Q: What are the two proteins, and how does the starting design sit?

A: The target is a type II toxin-antitoxin system HicA family toxin from Phreatobacter sp., possibly just one domain of it. The design is a 94-residue minibinder.

Target: MGRAAKLMAAARSGSSLSFRDFEALLAACGFRLRATSGSHRLWKHEGSGVKLSVQSDGKDAKRYQIRQFLAIVDTHDLTLDER

Starting design: SLRDILRMLDFFLDPDSLKSPRIRRGLLRMKRRAERLHERARRAGREGQDSPEMKRLRNRFQDTMQQLVQAGPEDYERFEREMTRLMDQIEALV

Backbone model:
Amino acid sequence: MGRAAKLMAAARSGSSLSFRDFEALLAACGFRLRATSGSHRLWKHEGSGVKLSVQSDGKDAKRYQIRQFLAIVDTHDLTLDER
Amino acid sequence: SLRDILRMLDFFLDPDSLKSPRIRRGLLRMKRRAERLHERARRAGREGQDSPEMKRLRNRFQDTMQQLVQAGPEDYERFEREMTRLMDQIEALV
Repeated sequence: MGRAAKLMAAARSGSSLSFRDFEALLAACGFRLRATSGSHRLWKHEGSGVKLSVQSDGKDAKRYQIRQFLAIVDTHDLTLDER
Repeated sequence: SLRDILRMLDFFLDPDSLKSPRIRRGLLRMKRRAERLHERARRAGREGQDSPEMKRLRNRFQDTMQQLVQAGPEDYERFEREMTRLMDQIEALV
């Protein structure tokens, strides 16, 4: 199981993710960082055009942002980059 | 700051990729309001001020915006009201 697949499983299980790991997961799902706005980092999924804003909570990702990400993955049938 | 709010609004509006015309209209309304408040702060010499309360309100406003753009129709009014409430509080600080 690759790193991205492990991160996805952790996100789905409700485990905490570091913000760094959460952003790595976004990238693995085809999101790219497009801009920053204060402490918010603005990501866009190129294939679907879906946009997501994320902000850390200390070193950790915010749980509601992980949930929003998972909903996008499910709604748009996004897949992990298998590399 | 109000510049951060405007930047995020512009991000979601440009290019216009929002599937809901209602959400797009709501974000445009918030953008016009934020532009007026930003200009008021600039004219008062307070453009760069960012109190702890302003930071909290900005973060809540941006988080609520992200929730609105992901929301289904059953939640639009709730998030739109929260964004309005937060902007009212931001205005009181400006």

Every structure and effect described here comes from prediction, with no binding measurements behind it.

The binder's first helix lies against the target's strands around Ser37, Leu42, Trp43, Lys51 and Ser53, and the loop after it also reaches Lys51. Its third helix runs from the target's His40 to a helix bearing Tyr64, Gln68 and Ile72.

Q: What happens when serine 17, in that binder loop, changes to glycine?

A: The change is predicted to be neutral. Ser17 hydrogen-bonds to the target's Lys51, whereas glycine only grazes Gly49 and Lys51. That bond seems to contribute little, but the variant offers no gain and serine stays.

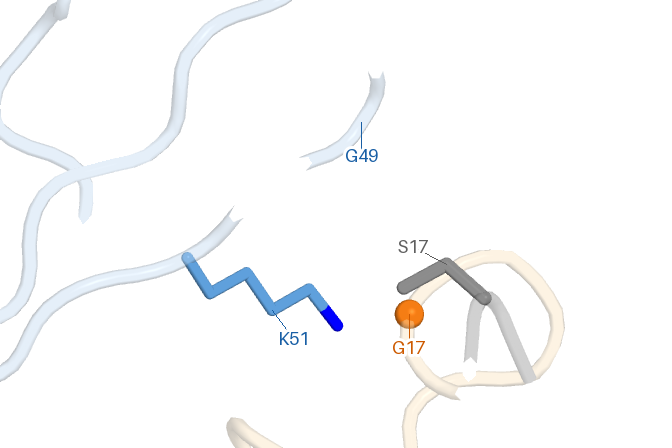
Serine 17 to glycine beside target Gly49 and Lys51, with the old side chain gray, the new one orange and target residues blue. Only one of the repeated predictions is pictured each time, with dashes for its possible hydrogen bonds; the text counts only contacts that most of the models share.

Q: And phenylalanine 12 to tyrosine, in the first helix?

A: Predicted affinity is about the same. Both rings rest against the target's Lys51 and Ser53, and tyrosine adds a hydrogen bond to the Ser53 backbone. The binder's Arg7 also gains one to the target's Thr36 backbone. The extra bonds bring no net benefit, so the starting design is kept.

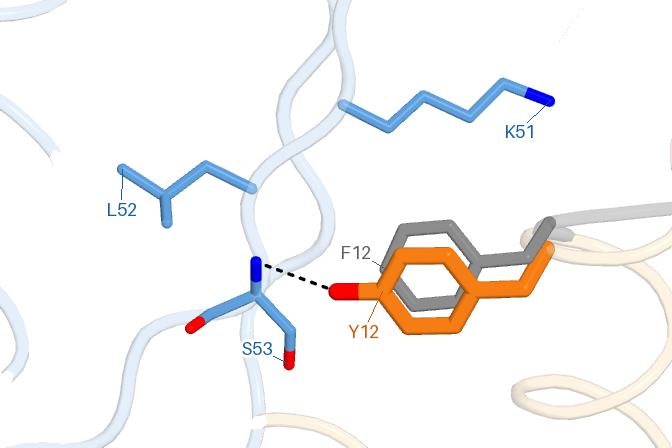
Phenylalanine 12 to tyrosine, with target Lys51, Leu52 and Ser53.

Q: What about its neighbor, phenylalanine 11 to tyrosine?

A: This is predicted to be deleterious, and Phe11 stays. It nestles against the target's Leu42, Trp43 and Lys51, with its backbone hydrogen-bonded to Lys51. Tyrosine keeps most of this but trades the packing on Trp43 for a hydrogen bond to that residue's backbone. A hydroxyl must shed water to enter an interface, and the new bond may not repay that cost and the lost packing.

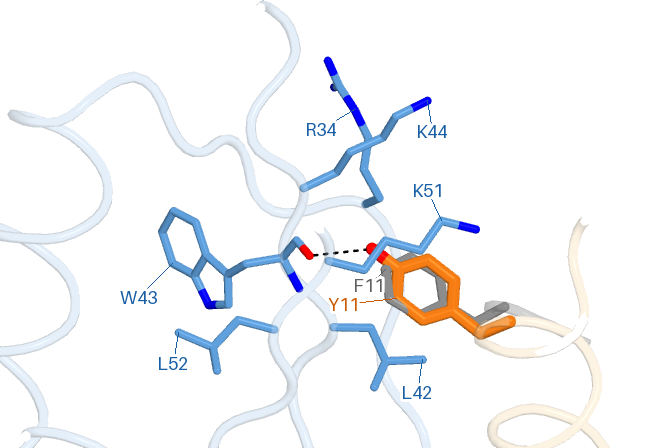
Phenylalanine 11 to tyrosine, with target residues including Leu42, Trp43 and Lys51.

Q: In the third helix, how does glutamine 70 to histidine fare?

A: Predicted affinity is higher, making this the best design so far. Glutamine lies against the target's Ile72. Histidine keeps that contact, adds Gln68 and hydrogen-bonds to the Lys51 backbone, so its compact polar ring plausibly helps by spanning the target's helix and strand. Nearby, the binder's Asp63 and Gln66 make more contact with the target's Tyr64, while Asp63 loses a hydrogen bond to His40.

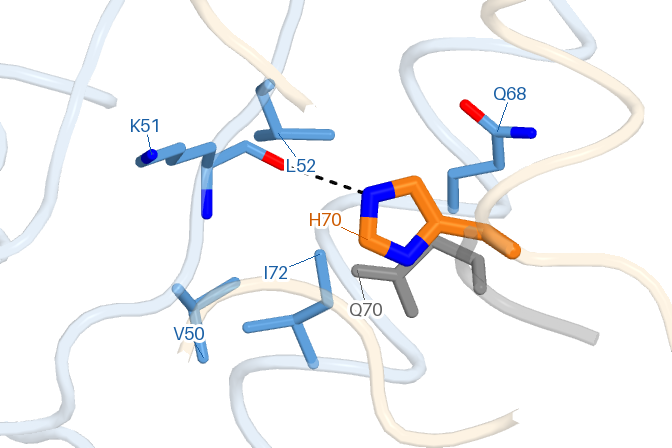
Glutamine 70 to histidine, with target residues including Lys51, Gln68 and Ile72.

Q: With His70 in place, what does glutamine 66 to histidine do one turn back?

A: It lowers predicted affinity and is dropped. Like glutamine, histidine hydrogen-bonds to the target's Gln68 and the Ser53 backbone. However, it packs against Leu52 in place of Tyr64, and the binder's backbone bonds from position 66 to Gln68 and from Asp63 to Tyr64 disappear. The stiff ring may keep the helix from settling close.

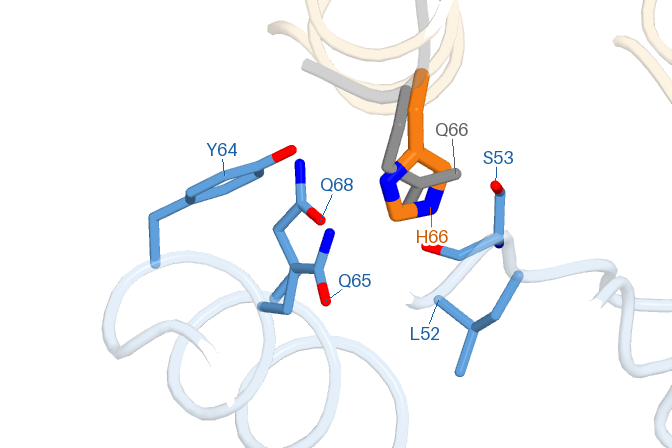
Glutamine 66 to histidine, with target residues including Ser53, Tyr64 and Gln68.

Q: Back in the first helix, what about arginine 7 to isoleucine?

A: The prediction is neutral, so arginine remains. Isoleucine still touches the target's Ser37 but cannot make arginine's hydrogen bond to the Thr36 backbone. Meanwhile the binder's Phe11 picks up contact with the target's Arg34. Neither the charge nor the bond at position 7 appears essential.

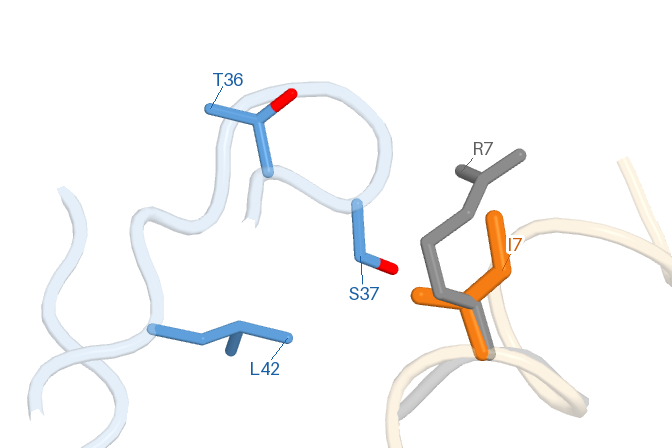
Arginine 7 to isoleucine, with target Thr36, Ser37 and Leu42.

Q: And methionine 8 to glutamine?

A: This change is predicted to be beneficial and joins His70 in the best design so far. Methionine lies against the target's His40 and Ser53. Glutamine gives up His40 but both touches Ser53 and hydrogen-bonds to it. An amide of similar length probably suits that serine better than a largely nonpolar side chain does.

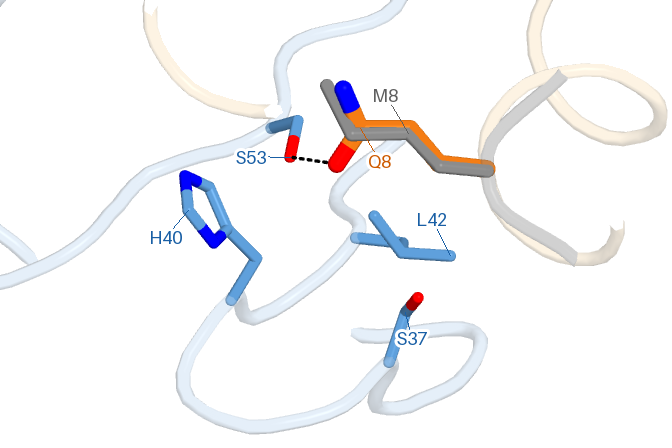
Methionine 8 to glutamine, with target Ser37, His40, Leu42 and Ser53.

Q: What follows from phenylalanine 12 to leucine?

A: Predicted affinity is much lower, and the variant is set aside. Where phenylalanine covers the target's Lys51 and Ser53, leucine only brushes Lys51. The binder's Gln66 also loses contact with the target's Tyr64. Being hydrophobic seems insufficient here, as the branched side chain lacks the ring's reach and flat face.

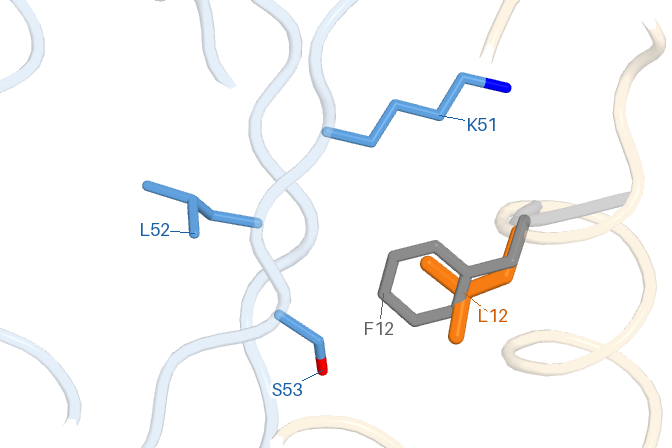
Phenylalanine 12 to leucine, with target Lys51, Leu52 and Ser53.

Q: How does phenylalanine 12 to tyrosine do now that the binder has Gln8 and His70?

A: In this setting it is predicted to be deleterious, and it is not adopted. Tyrosine again keeps the packing on the target's Lys51 and Ser53 and bonds to the Ser53 backbone. These contacts do not explain why it was neutral earlier, but the result shows that a change's effect can depend on the rest of the design.

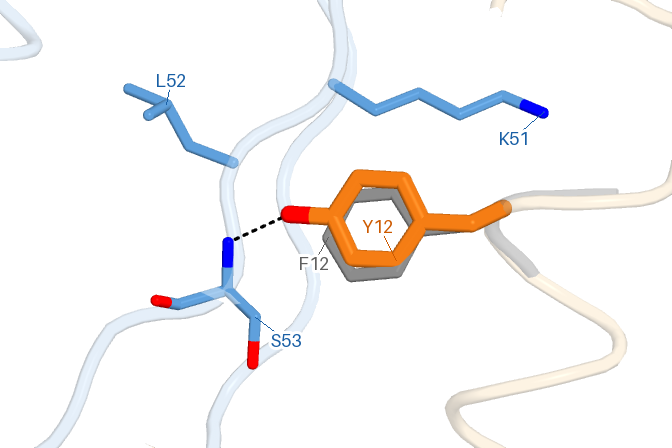
Phenylalanine 12 to tyrosine in the design carrying Gln8 and His70, with target Lys51, Leu52 and Ser53.

Q: And phenylalanine 12 to tryptophan?

A: Predicted affinity falls sharply, so phenylalanine stays. Tryptophan touches the target's Leu52 as well as Lys51 and Ser53, but other contacts shift. The binder's Gln8 stops packing against Ser53, and its Gln62 exchanges a hydrogen bond to the target's Ser37 backbone for one to His40. The double ring may be too bulky to fit without disturbing its surroundings.

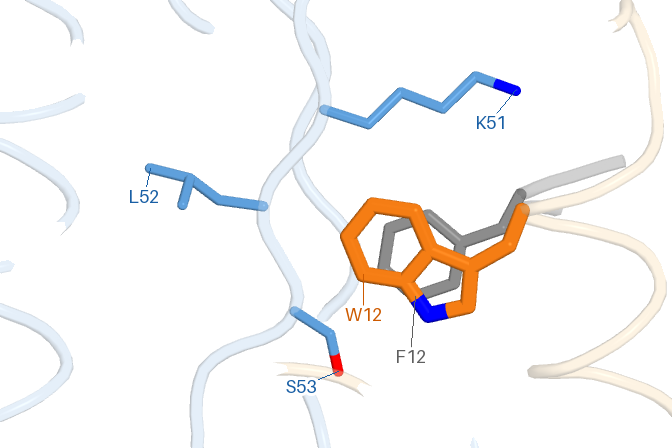
Phenylalanine 12 to tryptophan, with target Lys51, Leu52 and Ser53.

Q: What about leucine 28 to glutamate, in the second helix?

A: It leaves predicted affinity essentially unchanged and is not kept. Neither side chain makes lasting contact with the target, which probably explains why even a new charge matters so little.

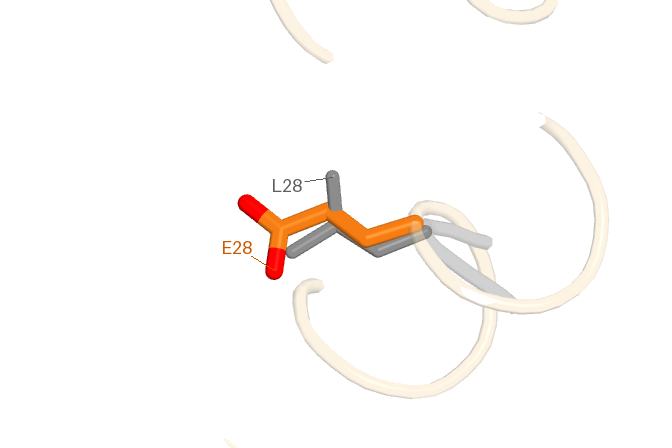
Leucine 28 to glutamate, with no target residue near enough to be drawn.

Q: What does glutamine 66 to glycine do?

A: It raises predicted affinity, and the best design so far now carries Gln8, Gly66 and His70. Glutamine touches the target's Leu52, Ser53 and Tyr64 and hydrogen-bonds to Gln68 and the Ser53 backbone. Glycine makes only a bond from its own backbone to Gln68, and the binder's Gln8 also loses its packing on Ser53.

Lost contacts cannot explain a gain, and glycine usually weakens a helix. One inference, consistent with the histidine result, is that space is tight here and removing the side chain lets the helix sit more comfortably.

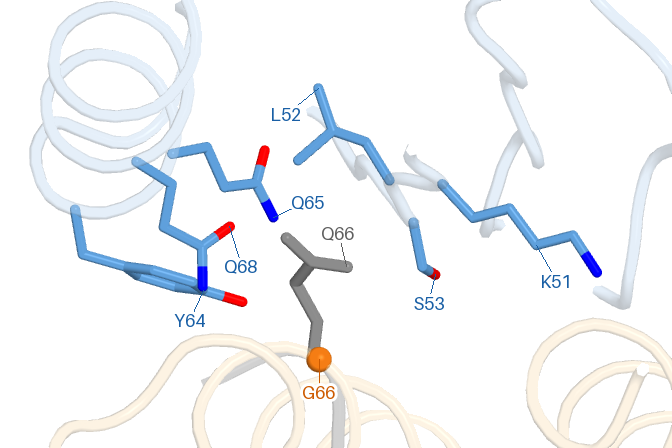
Glutamine 66 to glycine, with target residues including Leu52, Ser53, Tyr64 and Gln68.

Q: What if position 70 now goes back, histidine 70 to glutamine?

A: The reversal is predicted to be deleterious, so histidine is retained. Glutamine now matches its hydrogen bond to the target's Lys51 backbone and its contact with Gln68, and also touches Leu52. Yet the binder's Gly66 loses its bond to Gln68. The Lys51 bond alone therefore cannot account for histidine's advantage, and the ring's shape may help seat the helix.

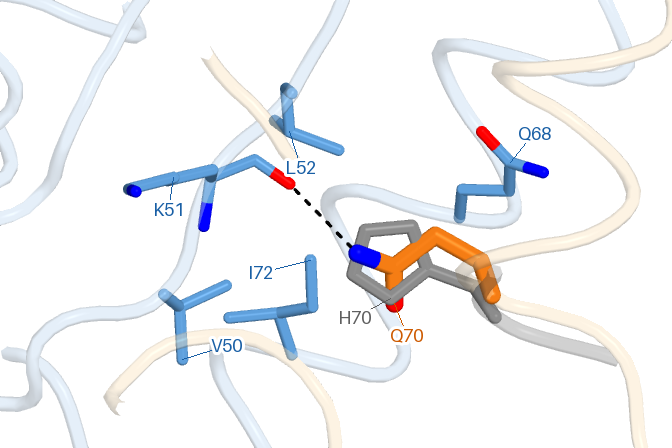
Histidine 70 to glutamine, with target residues including Lys51, Leu52 and Gln68.

Q: And histidine 70 to phenylalanine?

A: Predicted affinity is lower, and His70 stays. Phenylalanine spreads over the target's Val50, Leu52, Gln68 and Ile72 but cannot hydrogen-bond to the Lys51 backbone. Taken with the glutamine variant, this suggests that the site prefers a ring and a polar group together.

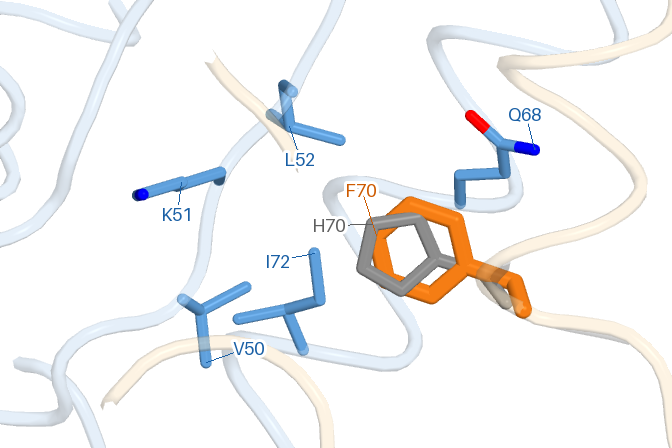
Histidine 70 to phenylalanine, with target residues including Val50, Leu52, Gln68 and Ile72.

Q: How does phenylalanine 12 to glycine turn out?

A: It is predicted to be strongly deleterious and is discarded. The variant has no reliable modelled placement on the target, so its contacts cannot be described. Removing the ring that covers the target's Lys51 and Ser53 probably takes away an anchor, and glycine may also loosen the first helix.

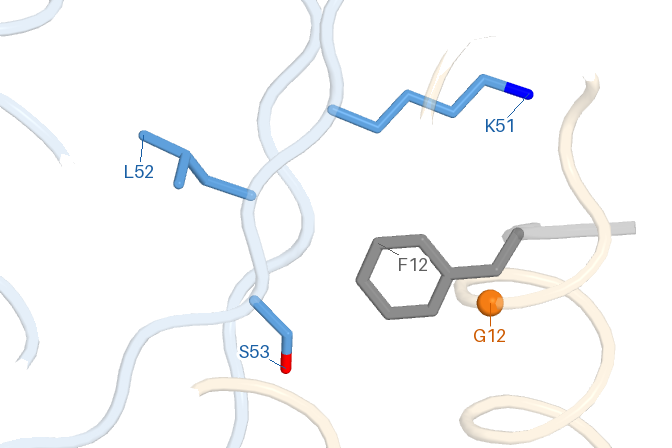
Phenylalanine 12 to glycine, laid onto the earlier design's pose, with target Lys51, Leu52 and Ser53.

Q: What about phenylalanine 11 to methionine?

A: Predicted affinity is far lower, so Phe11 remains. Methionine keeps the contacts with the target's Leu42 and Lys51, including the backbone bond, but no longer reaches Trp43. Tyrosine lost that packing too, which suggests that a nonpolar ring reaching Trp43 fills this site best.

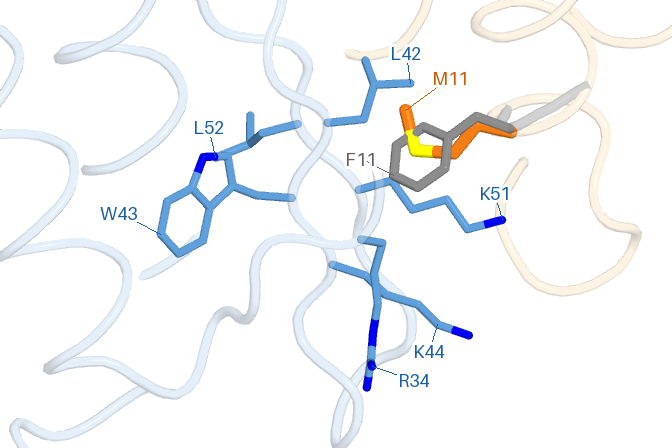
Phenylalanine 11 to methionine, with target residues including Leu42, Trp43 and Lys51.

Q: And phenylalanine 12 to serine?

A: There is a large drop in predicted affinity, and the change is not kept. Serine makes no persistent contact with the target, leaving Lys51 and Ser53 without the ring, and the binder's Gln8 loses contact with the target's Leu42. A small polar side chain apparently cannot span the gap.

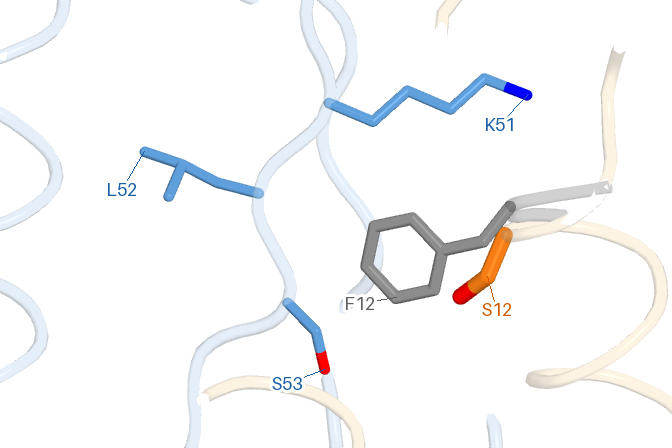
Phenylalanine 12 to serine, with target Lys51, Leu52 and Ser53.

Q: Near the start of the first helix, what does aspartate 4 to phenylalanine do?

A: The predicted effect is neutral, and aspartate stays. Both residues lie against the target's Ser37 and Gly38 and bond to Ser37 through their own backbone. Phenylalanine loses aspartate's hydrogen bond to the Gly38 backbone, and the binder's Gln62 loses one to Ser37. The shared backbone contact may matter more than the side chain.

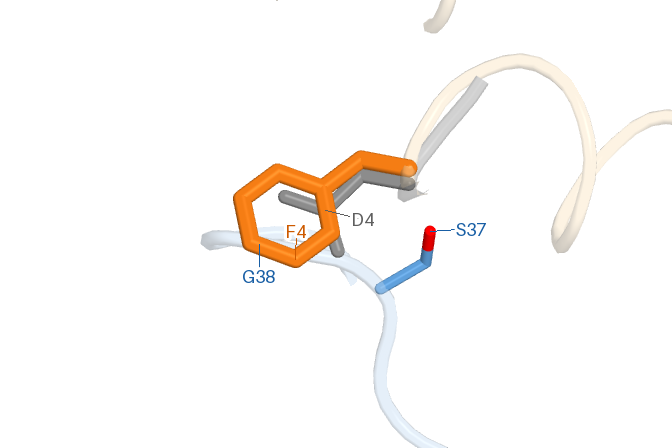
Aspartate 4 to phenylalanine, with target Ser37 and Gly38.

Q: Which design is best overall?

A: The one combining methionine 8 to glutamine, glutamine 66 to glycine and glutamine 70 to histidine. Its predicted affinity is much higher than the starting design's, and its interface is modelled with confidence.

Final design: SLRDILRQLDFFLDPDSLKSPRIRRGLLRMKRRAERLHERARRAGREGQDSPEMKRLRNRFQDTMGQLVHAGPEDYERFEREMTRLMDQIEALV

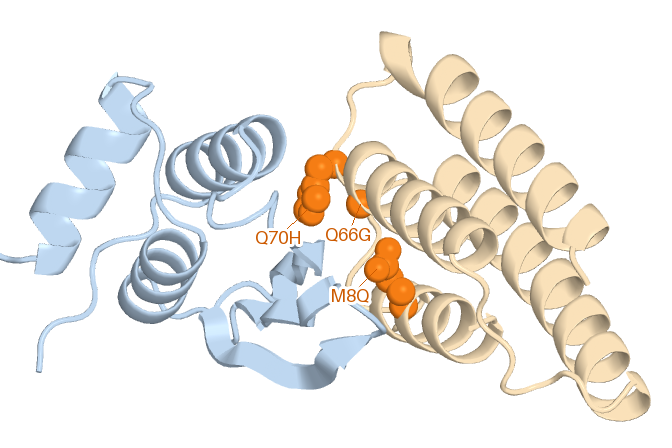
The whole final complex, with the target pale blue, the binder pale orange and side chains that differ from the start as orange spheres.

Q: What does this target want from a binder?

A: The predictions favor phenylalanine at binder positions 11 and 12, one against the target's Leu42, Trp43 and Lys51, the other across Lys51 and Ser53. They also favor glutamine at 8 to bond with the target's Ser53, glycine at 66 with its backbone meeting Gln68, and histidine at 70 between Gln68 and the Lys51 backbone.

Binder positions 4, 7, 17 and 28 each tolerate the one replacement tried. Asp63 meets the target's His40, Lys62 and Tyr64, but it is never varied, so its importance is untested.

The predictions argue against nonaromatic side chains or added hydroxyls at 11 and 12, tryptophan at 12, bulk at 66 and a purely nonpolar ring at 70. On this surface, they favor a good fit over simply adding contacts.